Tuning a minibinder against an actinomycete acetyltransferase

The target was an acetyltransferase from Actinomycetes, possibly a single domain of the protein. No experimental measurements were involved: all structures and effects on binding are computational predictions.

Target sequence: MEDLRDPLDFGRFVDELVAAALPESPRKPGYVKCTYLWIVEGDVVLGSLAIRHELNDFGLNEGGHIGYSVRPSARRRGHASKALNDALPVARELGISRVLVTCDEDNAGSRATIEKNSGLYEDSRNGKRRYWINTH

Starting design, an 89-residue minibinder: MEEEIIEDIREFLIWLFNELIGIKKNQGEPAPRAEELLKRLKKKPITFDDLEEIAEELEKLLIEFFGDENFPLVKSAREALEKIRKAKQ

Predicted structure:
């Protein structure tokens, strides 16, 4: 049983998502706090996933709460879908009851990832499809 | 074959640059050198010498940002350099 109350405990638990050790961010107006996780297989970084704690204008219209990326050689192997699924309880612990996740209109892989994780389509803005996923 | 190797390395470096730029963007920080190098990487034709120069710069930028030569993304940049140097032999 995984305990996600502590990001460091989460990082010790799985090979797929590990909390990122990032430099301390400067305090700036409009800055949105973000939790970074690495998608890993052993000691190899396959990608990353970011959880923005709030939606500013960019997040609401284009970026969403969750952004992720997988290195080219590891794509189409389910890593993004598993990372998105595993990130939902992390988002819930951060107080986000439903996450906004987006993909480009022409990105069939990302669209499939979101829909596999029960994304509910809302609309499209600036070439991005916008979906909501419940974290509960 | 050589063109395929160049393209694989180019795509991997583009991914790494986008990771660094994305992190800095979320922090509200500019990444002008990284963005300049990414522009060079997207232009053709591109050679193994170009890739090596760009990847070396990326390694420096990652070390500067993370402050740790053994950081996973720094190791990823070294992976690219090893592939480039091997391909040039």
């Amino acid at each position: 049983m995984e305990d996600l109350r502590d990001p460091l405990d989460f990082g010790r638990f799985v090979d797929e998502l590990v909390a990122a050790a990032l430099p301390e961010s400067p305090r700036k107006p409009g800055y949105v706090k973000c939790t970074y996780l690495w998608i890993v297989e052993g000691d190899v970084v396959l990608g990353s996933l970011a959880i923005r704690h709030e939606l500013n204008d960019f997040g609401l219209n284009e970026g969403g709460h969750i952004g992720y990326s997988v290195r080219p050689s590891a794509r189409r192997r389910g890593h993004a879908s598993k990372a998105l699924n595993d990130a939902l309880p992390v988002a819930r612990e951060l107080g986000i009851s439903r996450v906004l996740v987006t993909c480009d209109e022409d990105n069939a892989g990302s669209r499939a990832t979101i829909e596999k994780n029960s994304g509910l389509y809302e609309d499209s803005r600036n070439g991005k499809r916008r979906y909501w996923i419940n974290t509960h | 074959m050589e063109e395929e190797i160049i393209e694989d390395i180019r795509e991997f470096l583009i991914w790494l640059f986008n990771e660094l730029i994305g992190i800095k963007k979320n922090q509200g920080e500019p990444a002008p050198r990284a963005e300049e190098l990414l522009k060079r990487l997207k232009k053709k034709p591109i050679t193994f010498d170009d890739l090596e120069e760009i990847a070396e710069e990326l390694e420096k930028l990652l070390i500067e940002f993370f402050g740790d030569e053994n950081f996973p993304l720094v190791k990823s940049a070294r992976e690219a350099l090893e592939k480039i140097r091997k391909a040039k032999q």

The binder laid its first helix across the target's strands. Its Trp15 rested against target Leu46, Gly47, Val70, Arg71 and Pro72, its Glu19 hydrogen-bonded to target Ser48 and Ser69, and its Ile23 met target Leu22 and Tyr36. Binder Phe71, in a loop, and Leu73, in helix 4, touched target Trp38. Each design below was made by mutating the best binder so far, the incumbent, and was compared with it.

1. Aspartate in place of Asn26 and valine in place of Ile84 were favored by the calculation, and this design became the incumbent. In helix 1, Asp26 kept the packing and hydrogen bond to target Tyr36, while a hydrogen bond to target Arg52 became a salt bridge. Position 84, in helix 4, had no stable target contact either way. A carboxylate suits a neighboring arginine, but neither mutation was tested alone.

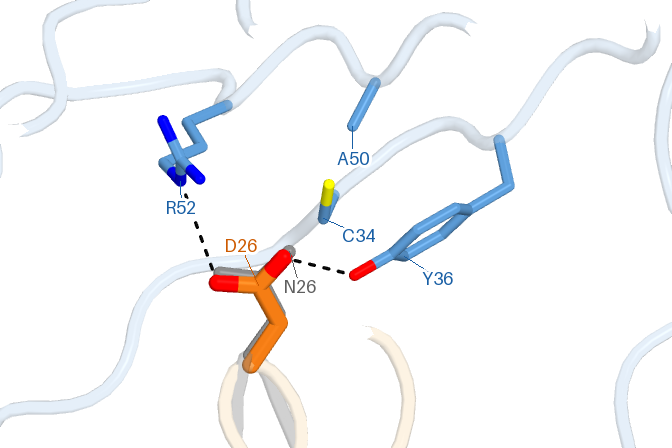
Aspartate in place of Asn26 near target Tyr36 and Arg52, with the old side chain gray, the new one orange and target residues blue. In every panel, a dashed line is a polar contact in that particular model; the text counts only contacts that most of the models share.

2. Threonine in place of Glu79 and asparagine in place of Lys83, both in helix 4, were disfavored. The salt bridge from Glu79 to target Arg71 disappeared, and Asn83 only grazed target Leu4. Losing the charge pair is a plausible cause, though the effects were not separated.

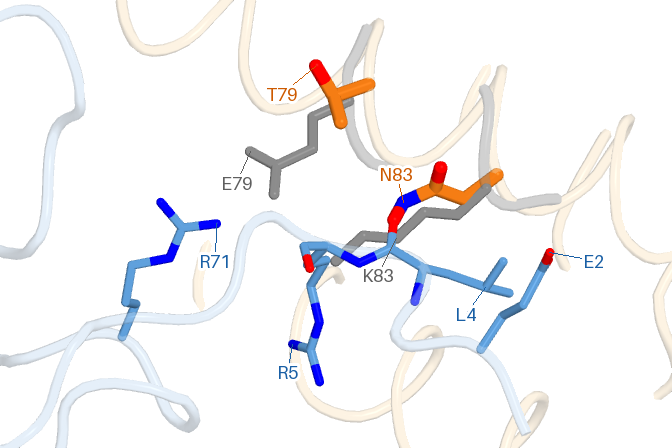
Threonine in place of Glu79 and asparagine in place of Lys83, with target Leu4 and Arg71.

3. Leucine in place of Phe66 left the calculation essentially unchanged, so the incumbent stayed. This helix 3 position went from brushing target Ala21 to brushing target Leu22. So marginal a contact apparently accepted either hydrophobic side chain.

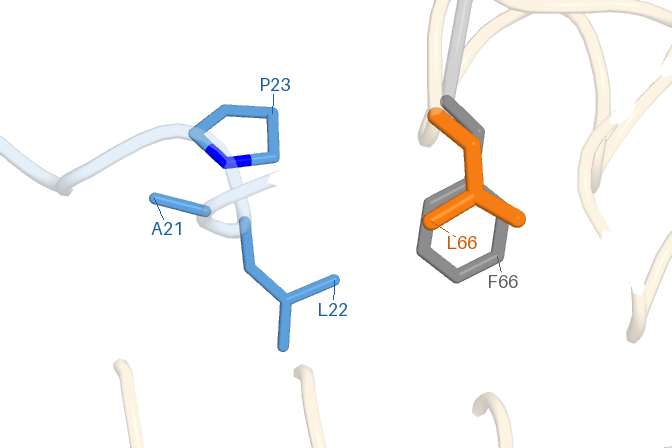
Leucine in place of Phe66, beside target Ala21, Leu22 and Pro23.

4. With arginine in place of Glu19, the calculation showed no preference, and the mutation was not kept. Despite the charge reversal, this helix 1 position still hydrogen-bonded to target Ser48 and Ser69, probably because serine hydroxyls can both donate and accept. New contacts from binder Trp15 and Asp26 brought no net benefit.

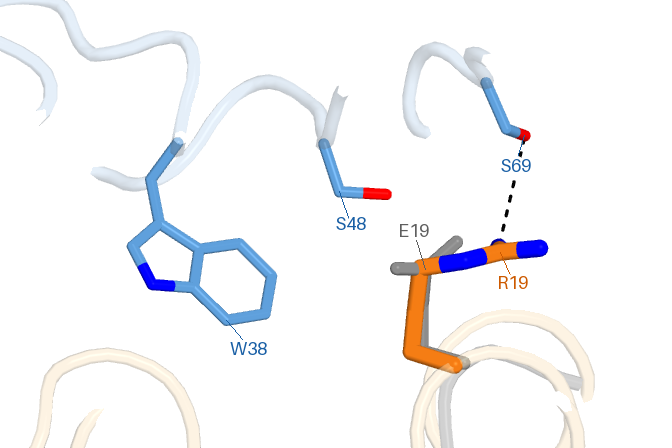
Arginine in place of Glu19, with target Trp38, Ser48 and Ser69.

5. The calculation favored arginine in place of Gln27, making this the incumbent. In the preceding incumbent, the helix 1 glutamine had only skimmed the target loop around Leu22 and Ser25. Arginine packed against both residues and hydrogen-bonded to the backbone of target Pro23. Its longer side chain, tipped with hydrogen-bond donors, seems to have reached this loop better.

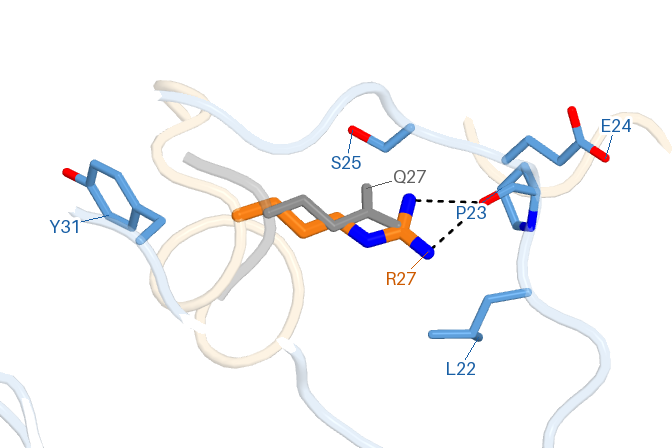
Arginine in place of Gln27, alongside target Leu22, Pro23 and Ser25.

6. Lysine in place of both Glu19 and Glu79, tyrosine in place of Phe65 and leucine in place of Phe71 were strongly disfavored. Lys19 preserved the hydrogen bonds to the target serines, but the binder shifted. Position 65 lost target Pro23, position 71 lost target Trp38, and Lys79 traded the salt bridge with target Arg71 for packing on target Val44. Any of these losses could have contributed.

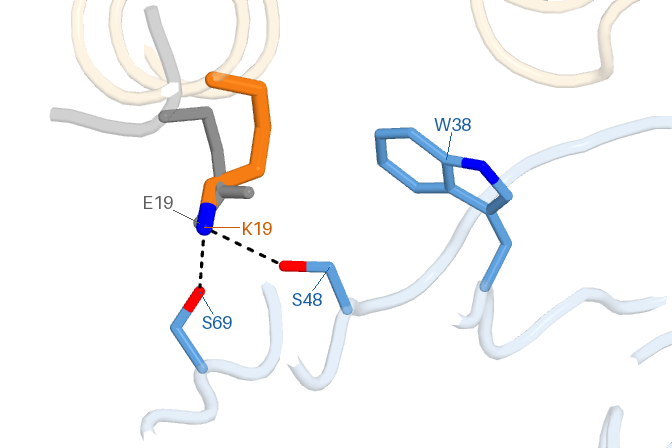
Lysine in place of Glu19, with target Trp38, Ser48 and Ser69.

7. The next design had arginine in place of Glu19, alanine in place of Arg27, aspartate in place of Glu29 and proline in place of Glu79; the calculation disfavored it heavily. The shorter Ala27 and Asp29 gave up their hold on target Leu22, Pro23 and Ser25, the salt bridge to target Arg71 vanished, and the pose moved. Proline may also have strained helix 4, since it lacks the backbone hydrogen a helix uses.

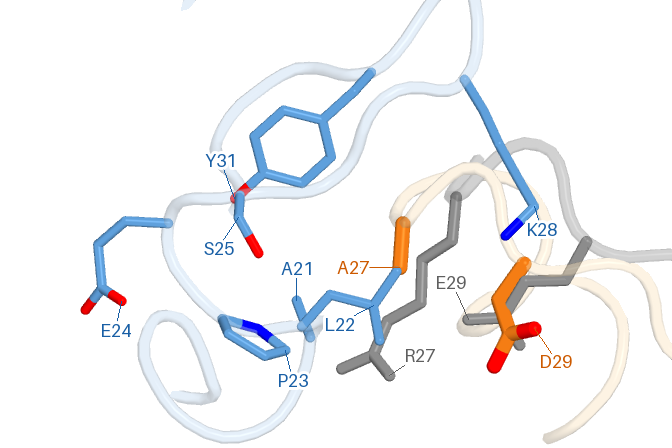
Alanine in place of Arg27 and aspartate in place of Glu29, near target Leu22, Pro23, Ser25 and Lys28.

8. Arginine in place of Lys25 was disfavored by the calculation. Both side chains packed from helix 1 onto target Phe58, but binder Arg27 lost target Leu22 and binder Glu29 lost its hydrogen bond to target Ser25. The bulkier tip may have unsettled these neighbors despite the conserved charge.

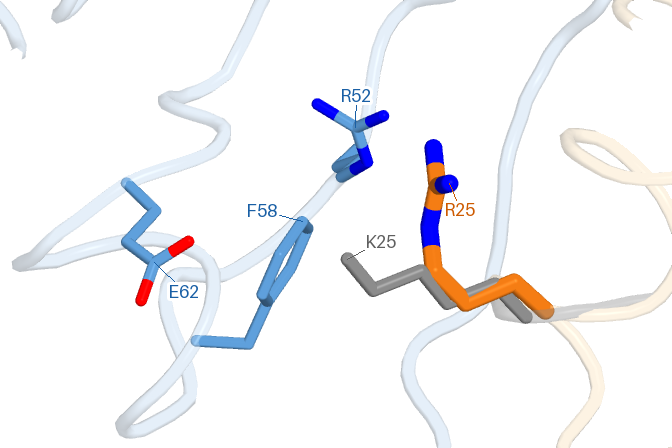
Arginine in place of Lys25, with target Arg52, Phe58 and Glu62.

9. Valine in place of Phe65 was disfavored too. The helix 3 phenylalanine had packed against target Pro23, which valine hardly reached, and binder Ile23 and Arg27 both lost target Leu22. Aromatic rings stack well on proline, and this one may have steadied the surrounding contacts.

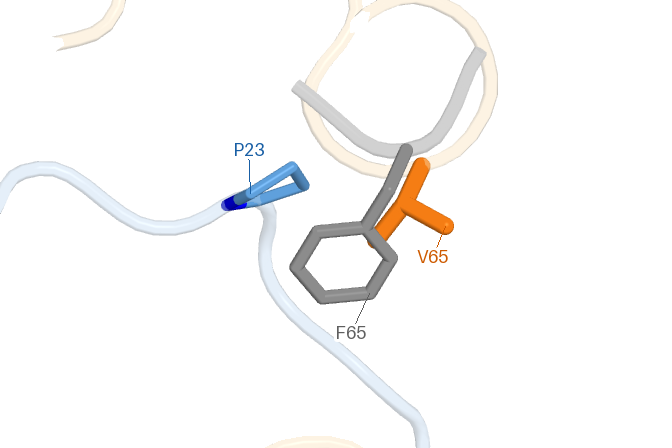
Valine in place of Phe65, opposite target Pro23.

10. The calculation strongly disfavored arginine in place of both Lys25 and Leu73, alanine in place of Asp26 and tyrosine in place of Phe66. No reliable pose emerged, so the new contacts could not be read. Alanine could not reproduce the polar bonds to target Tyr36 and Arg52, and Arg73 put a charge where leucine had met target Trp38. Arg25 had already been disfavored alone.

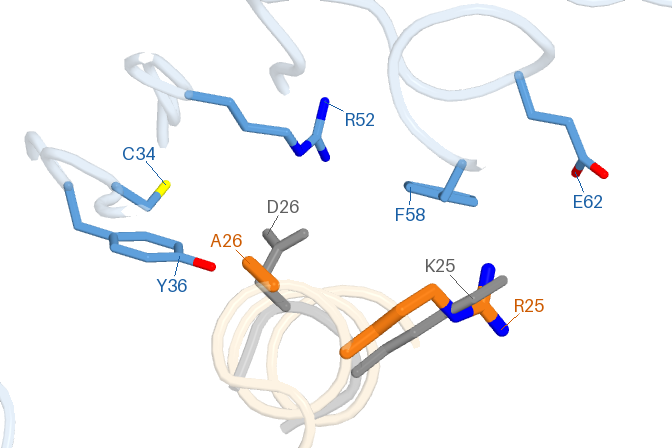
Alanine in place of Asp26 and arginine in place of Lys25, with target Tyr36, Arg52 and Phe58.

11. Isoleucine in place of each of Glu11, Lys25 and Asp26, with tryptophan in place of Phe71, was sharply disfavored. Again the binder could not be placed with confidence. The original residues had touched target Pro72, Phe58, Tyr36 and Trp38, respectively, and Ile26 could form no salt bridge to target Arg52. The cause remained unresolved.

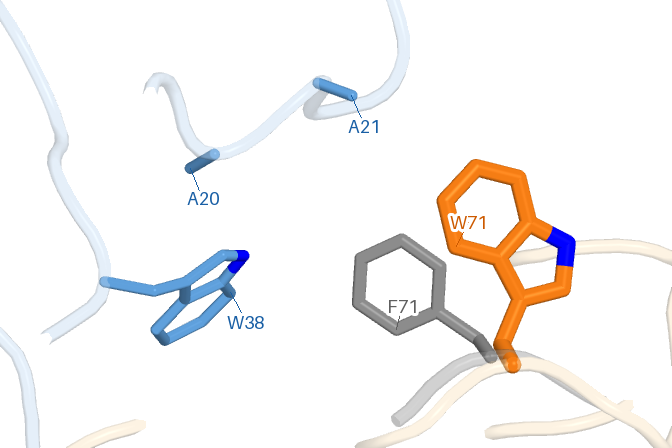
Tryptophan in place of Phe71 near target Ala21 and Trp38, with the variant overlaid on the earlier design's pose.

12. Glutamate in place of Asp8, lysine in place of Gly67, isoleucine in place of Pro72 and alanine in place of Ser76 were favored, giving a new incumbent. In helix 4, Ile72 touched target Trp38 as well as Val45, while Ala76 gave up a hydrogen bond to target Arg71. Positions 8 and 67 had no stable target contact. Elsewhere, binder Trp15 gained target Val45, binder Ile23 exchanged target Leu22 for Trp38, and binder Lys75 paired with target Asp43. Fuller coverage of this hydrophobic patch may explain the result, but no mutation was isolated.

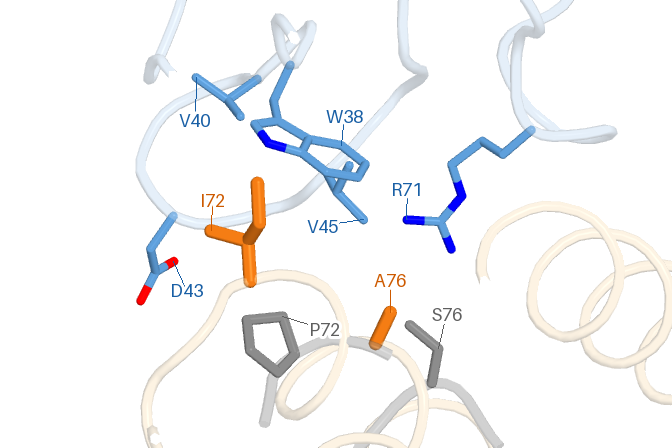
Isoleucine in place of Pro72 and alanine in place of Ser76, with target Trp38, Val45 and Arg71.

13. Glutamate in place of Asp26, proline in place of Phe71, isoleucine in place of Lys75 and lysine in place of Glu79 were together strongly disfavored. Glu26 retained the salt bridge to target Arg52 but not the hydrogen bond to target Tyr36, and Pro71 lost target Trp38. Lys79 took over target Asp43 from position 75, abandoning target Arg71. These losses probably added up.

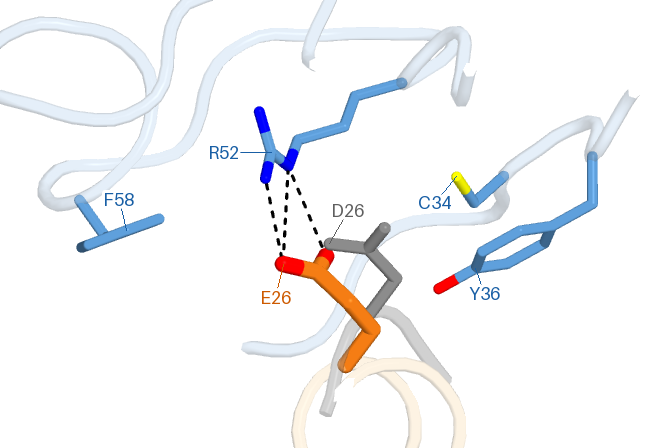
Glutamate in place of Asp26, with target Tyr36 and Arg52.

14. The calculation disfavored glutamate in place of Phe12 combined with leucine in place of Lys67. Phe12, in helix 1, had packed on target Arg71; glutamate formed a salt bridge with it, touched target Pro72 and hydrogen-bonded to target Ser73. Loop position 67 stayed clear of the target, while binder Trp15 lost target Leu46. The added contacts do not explain the outcome, although polar bonds do not always repay the cost of shedding water.

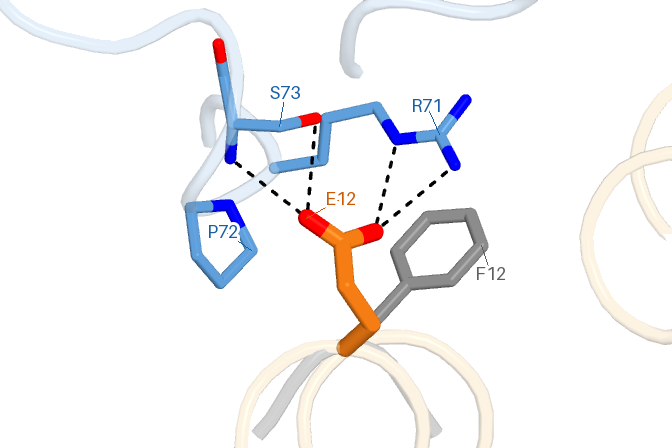
Glutamate in place of Phe12, with target Arg71, Pro72 and Ser73.

15. Valine in place of Ile23 made no appreciable difference and was not carried forward. The smaller side chain kept target Tyr36 and swapped target Trp38 for Leu22. This helix 1 position apparently tolerated a modest change in hydrophobic bulk.

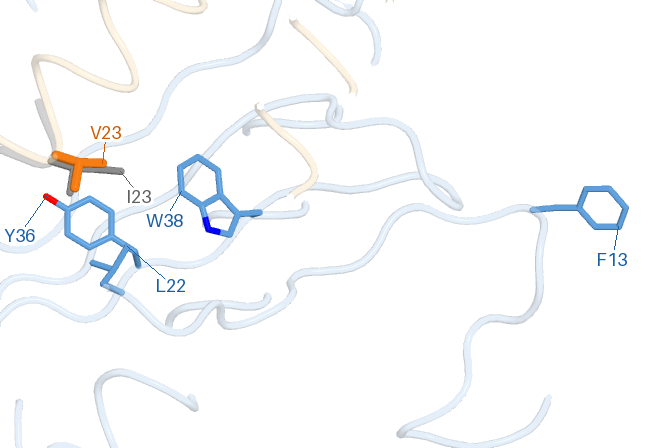
Valine in place of Ile23, among target Leu22, Tyr36 and Trp38.

16. Arginine in place of Glu19 plus aspartate in place of Ile23 was heavily disfavored by the calculation. Arg19 kept the hydrogen bond to target Ser48 and touched target Trp38, but Asp23 lost the packing on target Tyr36 and Trp38. Binder Asp26 also lost its salt bridge. Since Arg19 had been neutral in an earlier incumbent, a charge at hydrophobic position 23 is the likelier cause.

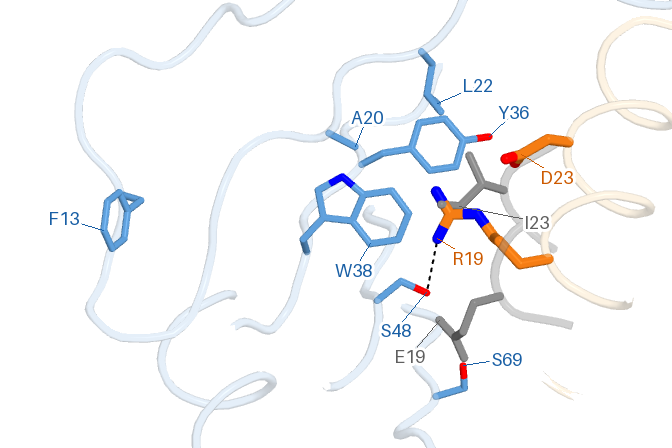
Arginine in place of Glu19 and aspartate in place of Ile23, with target Tyr36, Trp38 and Ser48.

17. Isoleucine in place of Trp15 and aspartate in place of Glu19 were strongly disfavored. Ile15 still touched target Val45, Leu46, Gly47 and Arg71, but lost Val70, Pro72 and the hydrogen bond to Ser69. Asp19 hydrogen-bonded to target Trp38 and Ser48, yet the pose shifted and binder Phe12, Ile23 and Phe71 each lost packing. Isoleucine probably could not replace the broad indole ring, though the shorter Asp19 may have contributed.

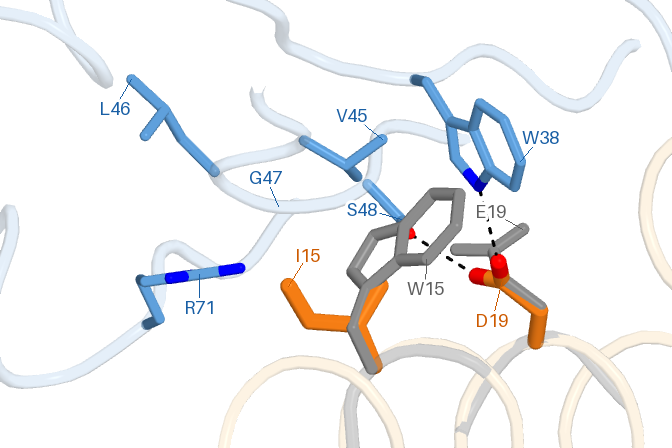
Isoleucine in place of Trp15 and aspartate in place of Glu19 near target Trp38, Leu46, Ser48 and Arg71, with the old binder overlaid on the new pose.

The best overall was design 12, which also carried the mutations of designs 1 and 5. The calculation favored it over the start by a wide margin and modelled its interface confidently.

Final design: MEEEIIEEIREFLIWLFNELIGIKKDRGEPAPRAEELLKRLKKKPITFDDLEEIAEELEKLLIEFFKDENFILVKAAREALEKVRKAKQ

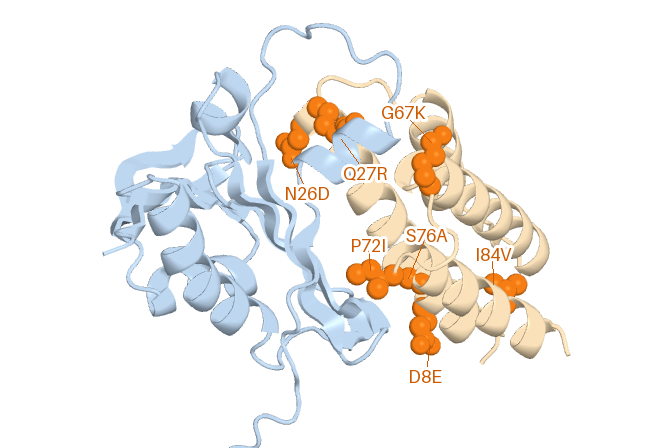
The final complex, with the target pale blue, the binder pale orange and side chains that differ from the start as orange spheres.

For this target, the predictions favor a binder whose Trp15 spans the target surface from Val45 to Gly47 and Ser69 to Pro72, with binder Phe12 against target Arg71. They favor hydrophobic side chains around target Tyr36, Trp38 and Val45: isoleucine or valine at binder position 23, together with Phe71, Ile72 and Leu73. Binder position 19 appears to need a hydrogen-bonding partner for target Ser48, and either glutamate or arginine served.

Around this core, the favored design paired binder Asp26, Lys75 and Glu79 with target Arg52, Asp43 and Arg71, respectively, though none of these pairs was tested alone. Single mutations supported Lys25, Arg27 and Phe65 in the binder, even though they were not among the final model's main contacts. The predictions argue against shrinking Trp15 or Phe65, putting charge into the hydrophobic patch, or removing the acids that face the target's arginines.